# Reading a nanobody interface on diphthamide biosynthesis protein 3, one mutation at a time

The target is diphthamide biosynthesis protein 3 from Metakinetoplastina, and the binder is a nanobody.

Target sequence: MYEYEEVELDELTYDAENQRLQYPCPCGDLFEMLLDDLLNGKDIAQCPTCSLTVKVLYTSDARLAFLAKHNIAGTPIEAATEVIAA

Starting nanobody sequence: QVQLVESGGGSVQAGGSLRLSCAASGSISDLLLKAWFRQAPGKGREGVAVIFLQPTYADAVKGRFTISQDNAKNTLYLQMNSLKPEDTAMYYCAASDSYSLRYKITSEKNYKYWGQGTQVTVSS

Co-folded model of the target and the binder:
Amino acid sequence: MYEYEEVELDELTYDAENQRLQYPCPCGDLFEMLLDDLLNGKDIAQCPTCSLTVKVLYTSDARLAFLAKHNIAGTPIEAATEVIAA
Amino acid sequence: QVQLVESGGGSVQAGGSLRLSCAASGSISDLLLKAWFRQAPGKGREGVAVIFLQPTYADAVKGRFTISQDNAKNTLYLQMNSLKPEDTAMYYCAASDSYSLRYKITSEKNYKYWGQGTQVTVSS
């Protein structure tokens, strides 16, 4: 895996349907990082097609701002009856 | 490392009010999850209110309890109104800088930092 670039979190777009963050790859595909990875402090987005990665830079405040900007809320206490299974 | 210390517990008659405070040793605004849990005698510990961007509440306390934070004071609050004997429990402040979507937001597994608890007793 080769680091192509370091990017600020707010340069990534959010794909709400698949709950992932995306950034353009020079190979024509997208670097991807799961929302769950962001929520757990991860900072690497990978391209599924090539060996390139980007390092995603953020502070705690920037992460919260990103989550707010994209209207990302946790599972409501009542609505959290189903667990995502493998 | 964040230390959490609860205060404001005590005994109150049914229908009364209490406000719990949770002082944090670090910046509370940097924490992703902030919550109040409670444990009644002989029962498991349950989440009652959580802040993740916005507050959410367990059904048993909706409309009676309000979770809030004061970033300038690094303090989390639980305003408890219309208290019932069923609310008698040890109340714990909890927080985390991460949130695993594998677990419910009220799962203890999501919370890294815990206070020692403050007792709330509601008499008939």
């Amino acid at each position: 895996m080769y680091e192509y670039e370091e990017v600020e979190l707010d340069e990534l777009t959010y794909d709400a349907e698949n709950q992932r963050l995306q950034y353009p790859c020079p190979c024509g595909d997208l670097f991807e990082m799961l929302l769950d990875d962001l929520l757990n402090g991860k900072d690497i987005a990978q391209c599924p097609t090539c060996s390139l990665t980007v390092k995603v830079l953020y502070t705690s405040d920037a992460r919260l701002a990103f989550l707010a900007k994209h209207n990302i809320a946790g599972t409501p206490i009542e609505a959290a009856t189903e667990v995502i299974a493998a | 490392q964040v230390q959490l210390v609860e205060s404001g517990g005590g005994s109150v008659q049914a229908g009364g009010s209490l406000r719990l405070s949770c002082a944090a040793s670090g910046s509370i605004s940097d924490l992703l999850l902030k919550a109040w849990f409670r444990q009644a005698p002989g029962k498991g510990r349950e989440g009652v209110a959580v802040i993740f961007l916005q507050p959410t509440y367990a059904d048993a306390v909706k409309g009676r309890f309000t979770i809030s934070q004061d970033n300038a004071k690094n303090t989390l609050y639980l305003q408890m109104n219309s208290l019932k004997p069923e609310d008698t429990a040890m109340y714990y402040c909890a927080a985390s800088d991460s949130y695993s979507l594998r677990y419910k937001i009220t799962s203890e597994k999501n919370y890294k930092y815990w206070g020692q608890g403050t007792q709330v007793t509601v008499s008939s």

Every structure and every binding effect described here comes from computation; none has been measured in a lab. Residues are numbered sequentially along each chain.

## CDR1 and the start of CDR3

The first step makes two mutations in the nanobody, L32R in CDR1 and D97P in CDR3. L32 rests against the target's L39, a greasy helix residue, while D97 uses its backbone to hydrogen-bond the target's R63. Is predicted binding to the target preserved in the double variant?

No, it's sharply reduced, and the starting design stays as the working design. The model gives no trustworthy placement for the variant, so there are no new contacts to read. Arginine puts a charge where leucine met another leucine, which may be part of the problem, but the two mutations can't be separated here.

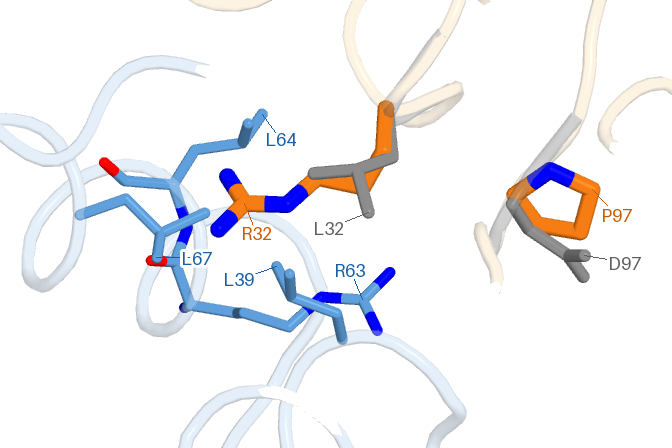
Close-up of L32R and D97P modelled onto the earlier pose, with old side chains in gray, new ones in orange, and the target's L39, R63, L64 and L67 in blue. These views use one predicted model apiece and draw its polar contacts as dashes; only those that persist from model to model count as bonds in the text.

## The middle of CDR3

Next come L101R and K104A, both in CDR3. L101 lies against the target's L35, D36 and L39 and hydrogen-bonds D36 through its backbone. K104 rests on the target's A80. What's the predicted verdict on the pair?

Favourable: binding is expected to improve, and both mutations carry forward. R101 now forms a salt bridge with the target's D36 and a hydrogen bond with Q19, while still lying along L35 and L39. A104 makes only slight contact with T75, I77 and A80. Arginine's positive charge opposite an acidic residue is a likely contributor, though this step alone can't say how much K104A adds.

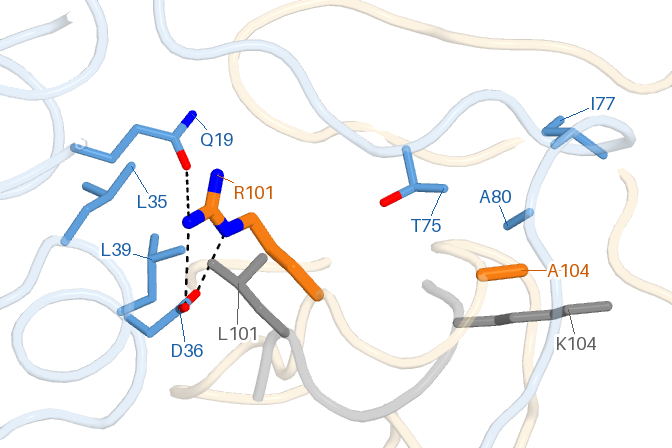
Close-up of L101R and K104A, with the target's Q19, L35, D36, L39, T75, I77 and A80.

The next mutation, R101K, keeps the positive charge but changes the group that carries it. R101 is the residue that pairs with the target's D36, hydrogen-bonds Q19 and covers L35 and L39. Is the R101K variant predicted to be a poorer binder than the working design?

Yes, a much poorer one, so R101 stays. No reliable position emerges for K101. Charge alone seems not to be enough: arginine's broader head group can make several hydrogen bonds at once, and lysine's single amine may not replace it.

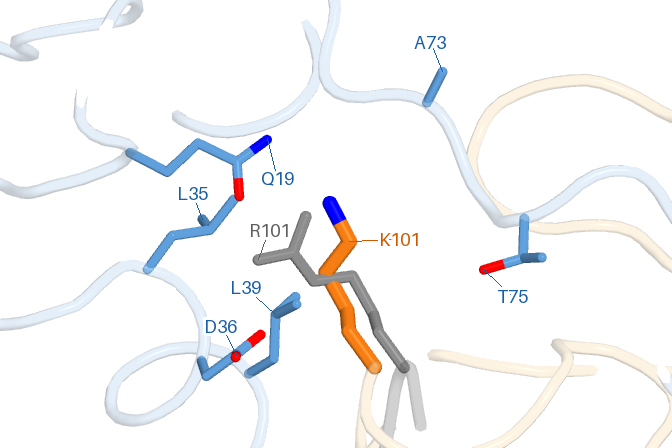
Close-up of R101K, with the target's Q19, L35, D36, L39, A73 and T75.

Now two CDR3 mutations arrive together, S98R and R101S. S98 sits against the target's N40, and R101 holds its salt bridge to D36. In effect, the arginine leaves one position and appears at another. Does this affect how the nanobody is predicted to bind?

It seems to: binding weakens greatly, and neither mutation is kept. The complex can't be placed with any certainty. Serine is short and uncharged, so it can't form the salt bridge to D36, which probably hurts. Whether R98 does harm of its own is unknown.

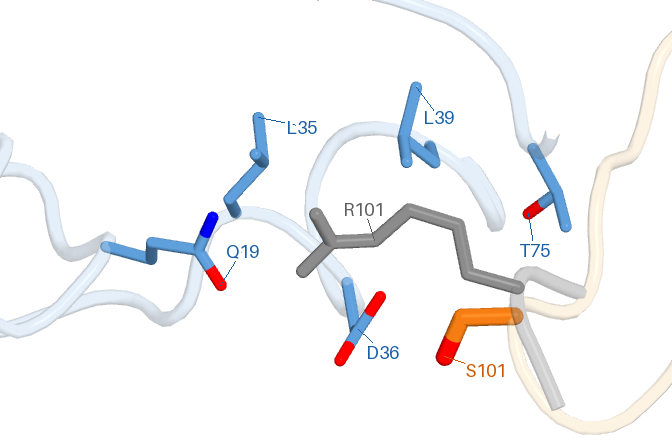
Close-up of R101S modelled onto the earlier pose, with the target's Q19, L35, D36, L39 and T75.

## CDR2 and the heart of CDR3

F52, in CDR2, reaches a greasy patch of the target made up of L39, L67, I72, A73 and G74. The mutation is F52S. Claim: the variant and the working design are predicted to bind the target about equally. True or false?

False; the variant is predicted to bind far worse, and F52 remains. The model finds no dependable arrangement for S52. Serine is small and polar, so it probably can't fill the space that the phenyl ring occupies against this patch.

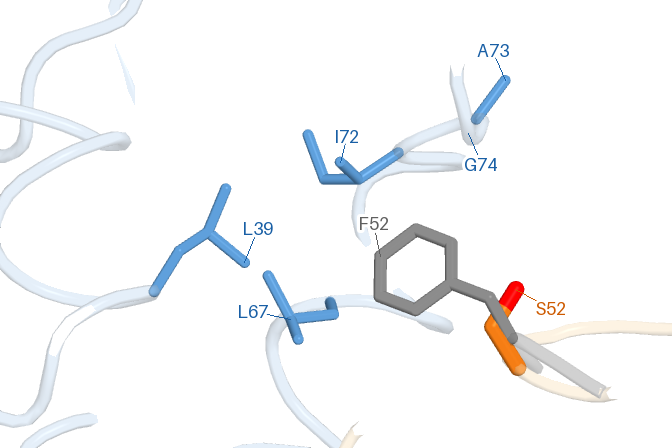
Close-up of F52S modelled onto the earlier pose, with the target's L39, L67, I72, A73 and G74.

Y99F, in CDR3, removes a single hydroxyl group. Y99 pairs backbone to backbone with the target's L39 and lies against G74, while its side chain hydrogen-bonds T75, both to that residue's backbone and to its side chain. After Y99F, is the nanobody predicted to bind more or less avidly?

Much less avidly, it seems, and Y99 is retained. F99 has no settled pose to examine. Phenylalanine keeps the ring but can't make the side-chain hydrogen bonds to T75, which suggests that the hydroxyl matters.

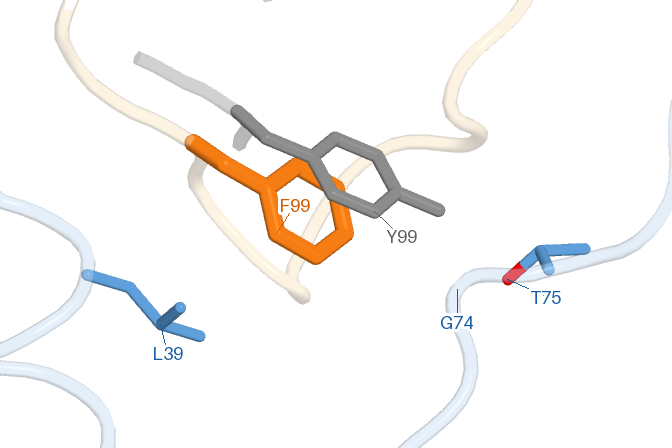
Close-up of Y99F, with the target's L39, G74 and T75.

The same tyrosine changes again, this time as Y99Q together with L32F in CDR1. In the working design L32 touches the target's L39 and R63, and Y99 keeps its contacts with L39, G74 and T75. Is predicted binding preserved in this double variant?

No, it's heavily reduced, and the working design doesn't change. Neither new side chain can be located reliably. Glutamine can still hydrogen-bond but lacks tyrosine's ring, a plausible loss, yet the L32F mutation may share the blame.

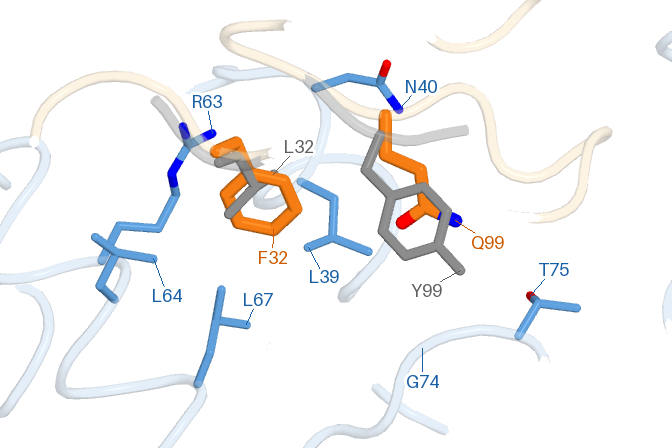
Close-up of Y99Q and L32F modelled onto the earlier pose, with the target's L39, N40, R63, L64, L67, G74 and T75.

Back at position 101, R101Y swaps the charged side chain for an aromatic one. R101 is still bonded to the target's D36 and Q19 and lying against L35 and L39. What's the predicted verdict on R101Y?

Unfavourable, with much weaker binding, so the arginine stays. Y101 gets no credible placement. Tyrosine offers bulk and a hydroxyl but no positive charge, so it can't form a salt bridge with D36.

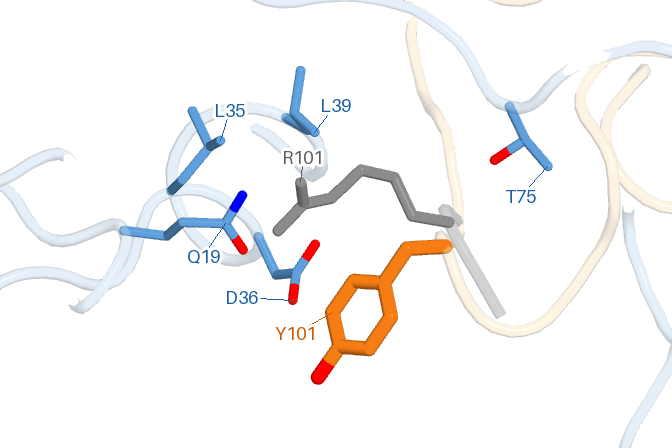
Close-up of R101Y modelled onto the earlier pose, with the target's Q19, L35, D36, L39 and T75.

## CDR2 and CDR1 against the helices

L53, beside F52 in CDR2, nestles against the target's L67 and A68. The mutation is L53D. Is this variant predicted to be a poorer binder than the working design?

Yes, a far poorer binder, and L53 is kept. There is no convincing pose for D53. A negative charge facing nonpolar side chains would have to give up water for little in return, which is the probable difficulty.

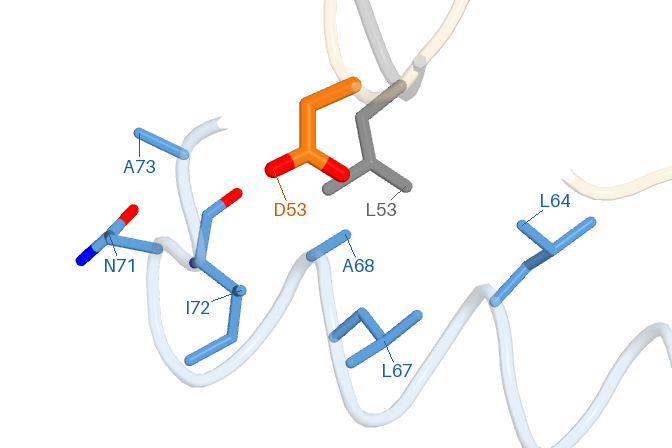
Close-up of L53D modelled onto the earlier pose, with the target's L64, L67, A68, N71, I72 and A73.

F52V gives a gentler test of the neighbouring position, because valine is greasy too. F52 still covers the target's L39, L67, I72, A73 and G74. Does F52V affect how the nanobody is predicted to bind?

It seems to: binding weakens greatly, so F52 survives again. V52 can't be positioned with confidence. Since valine is nonpolar, greasiness alone doesn't appear to suffice; the size of the phenyl ring probably counts as well.

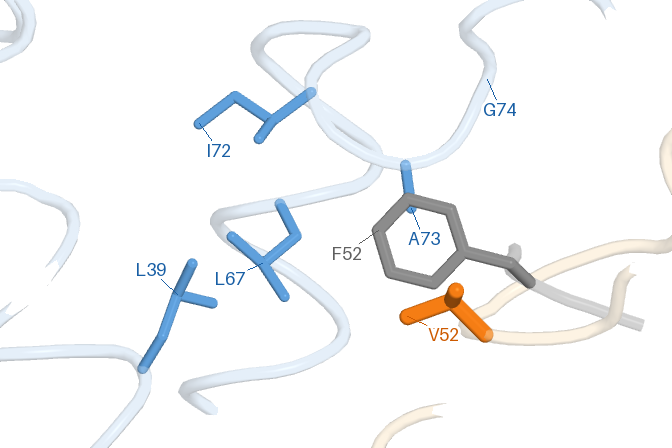
Close-up of F52V, with the target's L39, L67, I72, A73 and G74.

In CDR1, L32N now changes on its own. L32 meets the target's L39 and the side of R63. Claim: the L32N variant and the working design are predicted to bind about equally. True or false?

False; the variant is predicted to bind much worse, and L32 stays. The model doesn't commit to a position for N32. Asparagine is similar in size to leucine but polar, so it is likely a poor match for L39.

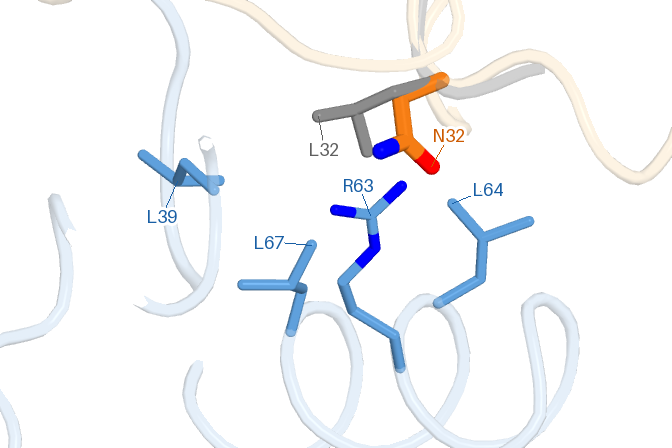
Close-up of L32N modelled onto the earlier pose, with the target's L39, R63, L64 and L67.

S29P lies a little earlier in CDR1, at the rim of the interface, where S29 only grazes the target's D61 and L64. After this mutation, is the nanobody predicted to bind more or less avidly?

Much less avidly, it seems, and S29 is restored. P29 has no steady contact with the target. Elsewhere, L32 gains contact with L64, but F52 loses L39 and I72. That loss fits the weaker prediction, though the contacts don't show how a change at the rim would cause it.

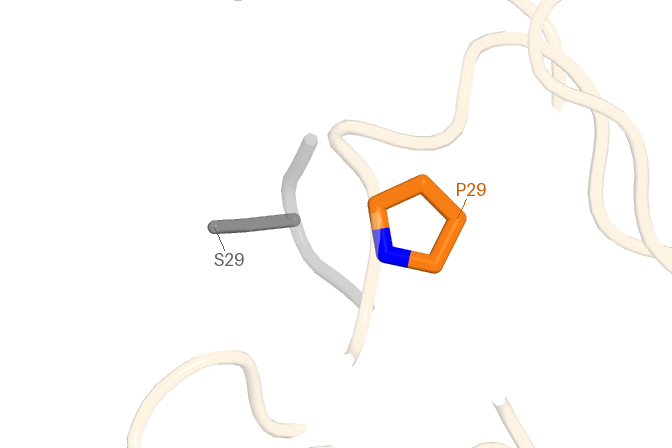
Close-up of S29P with the old nanobody laid onto the new pose, where no target residue is close enough to be drawn.

## The far end of CDR2 and the neighbouring loops

T56, toward the end of CDR2, touches the target's I77. The mutation is T56Y. Is predicted binding to the target preserved?

Preserved and improved, so Y56 joins the working design. Its side chain hydrogen-bonds the backbone of the target's G74 and rests against that glycine. A longer side chain that can still hydrogen-bond probably reaches the loop's backbone better than threonine does.

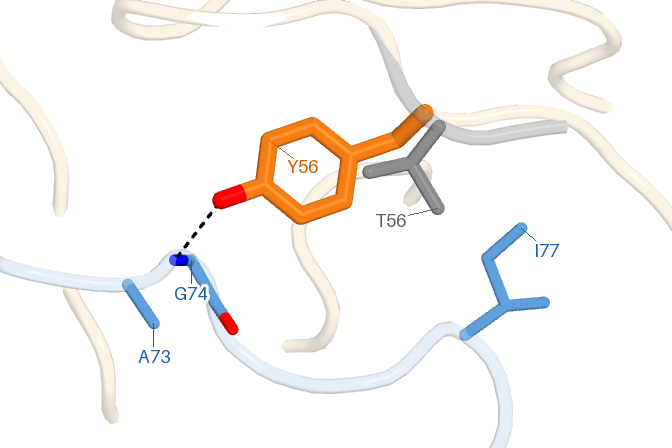
Close-up of T56Y, with the target's A73, G74 and I77.

L32M and L53F come as a pair, each trading one nonpolar side chain for another. L32, in CDR1, contacts the target's L39 and R63; L53, in CDR2, contacts L67 and A68. What's the predicted verdict?

Unfavourable, with far weaker binding, and both leucines stay. The variant yields no pose worth interpreting. Both replacements are greasy, so polarity doesn't explain the result; shape may, but the pair leaves open which mutation is at fault.

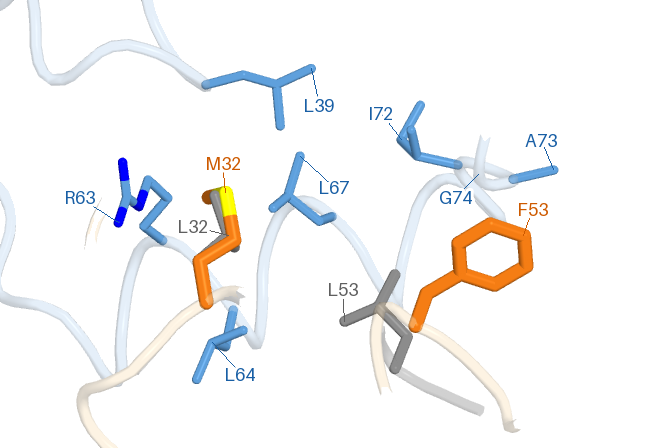
Close-up of L32M and L53F modelled onto the earlier pose, with the target's L39, R63, L64, L67, I72, A73 and G74.

Y56Q returns to the newer tyrosine, which hydrogen-bonds the backbone of the target's G74. Is this variant predicted to be a poorer binder than the working design?

No, roughly an equivalent one, and the working design keeps Y56. Q56 instead hydrogen-bonds the backbone of the target's I77 and lies against that residue. An aromatic ring therefore doesn't seem essential here; a side chain that can reach and hydrogen-bond the loop's backbone may be enough.

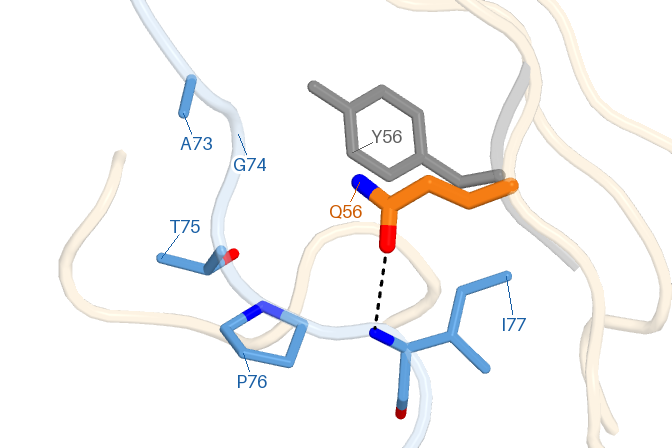
Close-up of Y56Q, with the target's A73, G74, T75, P76 and I77.

T106G, near the end of CDR3, strips a side chain away altogether. T106 uses it to touch the target's I77. Does the mutation affect how the nanobody is predicted to bind?

It seems to: binding improves, and G106 is carried forward. G106 now pairs backbone to backbone with I77, and its neighbour I105 does the same with the target's P76. With no side chain in the way, the two backbones can perhaps come closer.

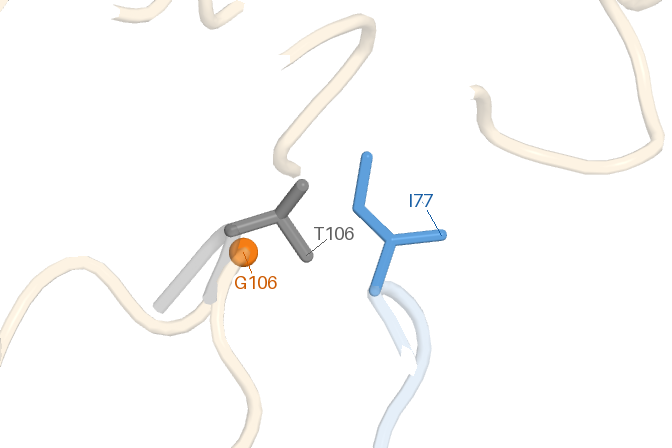
Close-up of T106G, with the target's I77.

## The final design and what this target wants

The best design overall carries L101R, K104A, T56Y and T106G, and is predicted to bind far better than the starting nanobody.

Final nanobody sequence: QVQLVESGGGSVQAGGSLRLSCAASGSISDLLLKAWFRQAPGKGREGVAVIFLQPYYADAVKGRFTISQDNAKNTLYLQMNSLKPEDTAMYYCAASDSYSRRYAIGSEKNYKYWGQGTQVTVSS

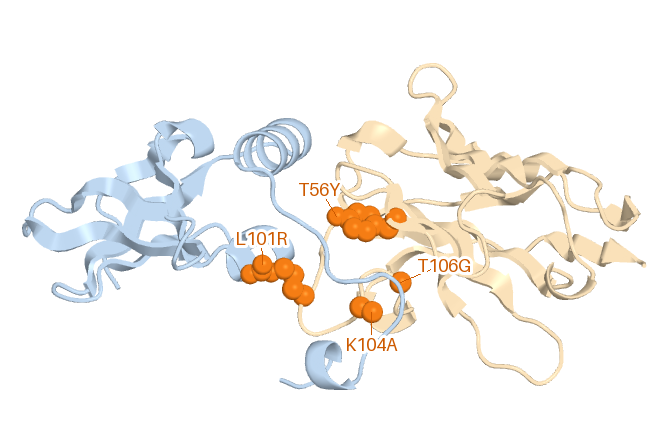
The whole final complex, with the target in pale blue, the nanobody in pale orange, and the side chains that differ from the start shown as orange spheres.

The predictions favor a greasy center. Position 52 wants a large aromatic side chain against the target's L39, L67 and the I72–G74 stretch, since both serine and valine fail there. Leucine is the best residue tried at 32 and 53. A polar replacement at 32 and an acidic one at 53 each fail alone, while the other swaps at these positions were tested only in pairs.

CDR3 calls for more specific chemistry. Position 101 favors arginine, facing the target's D36 and Q19; neither lysine nor tyrosine substitutes for it. Position 99 favors tyrosine, whose ring and hydroxyl both appear useful, although the evidence for the ring comes from a paired change.

Along the target's loop from G74 to I77, the predictions reward hydrogen bonds to the backbone: through a tyrosine or glutamine side chain at 56, and through the nanobody's own backbone around a glycine at 106. The separate value of alanine at 104 remains unresolved.

What to avoid is polarity or charge against the greasy patch, loss of the positive charge opposite D36, and proline at 29. The nanobody's D30 and D59 also sit near the target's acidic D61 and E78, a possible weakness that no mutation here examines.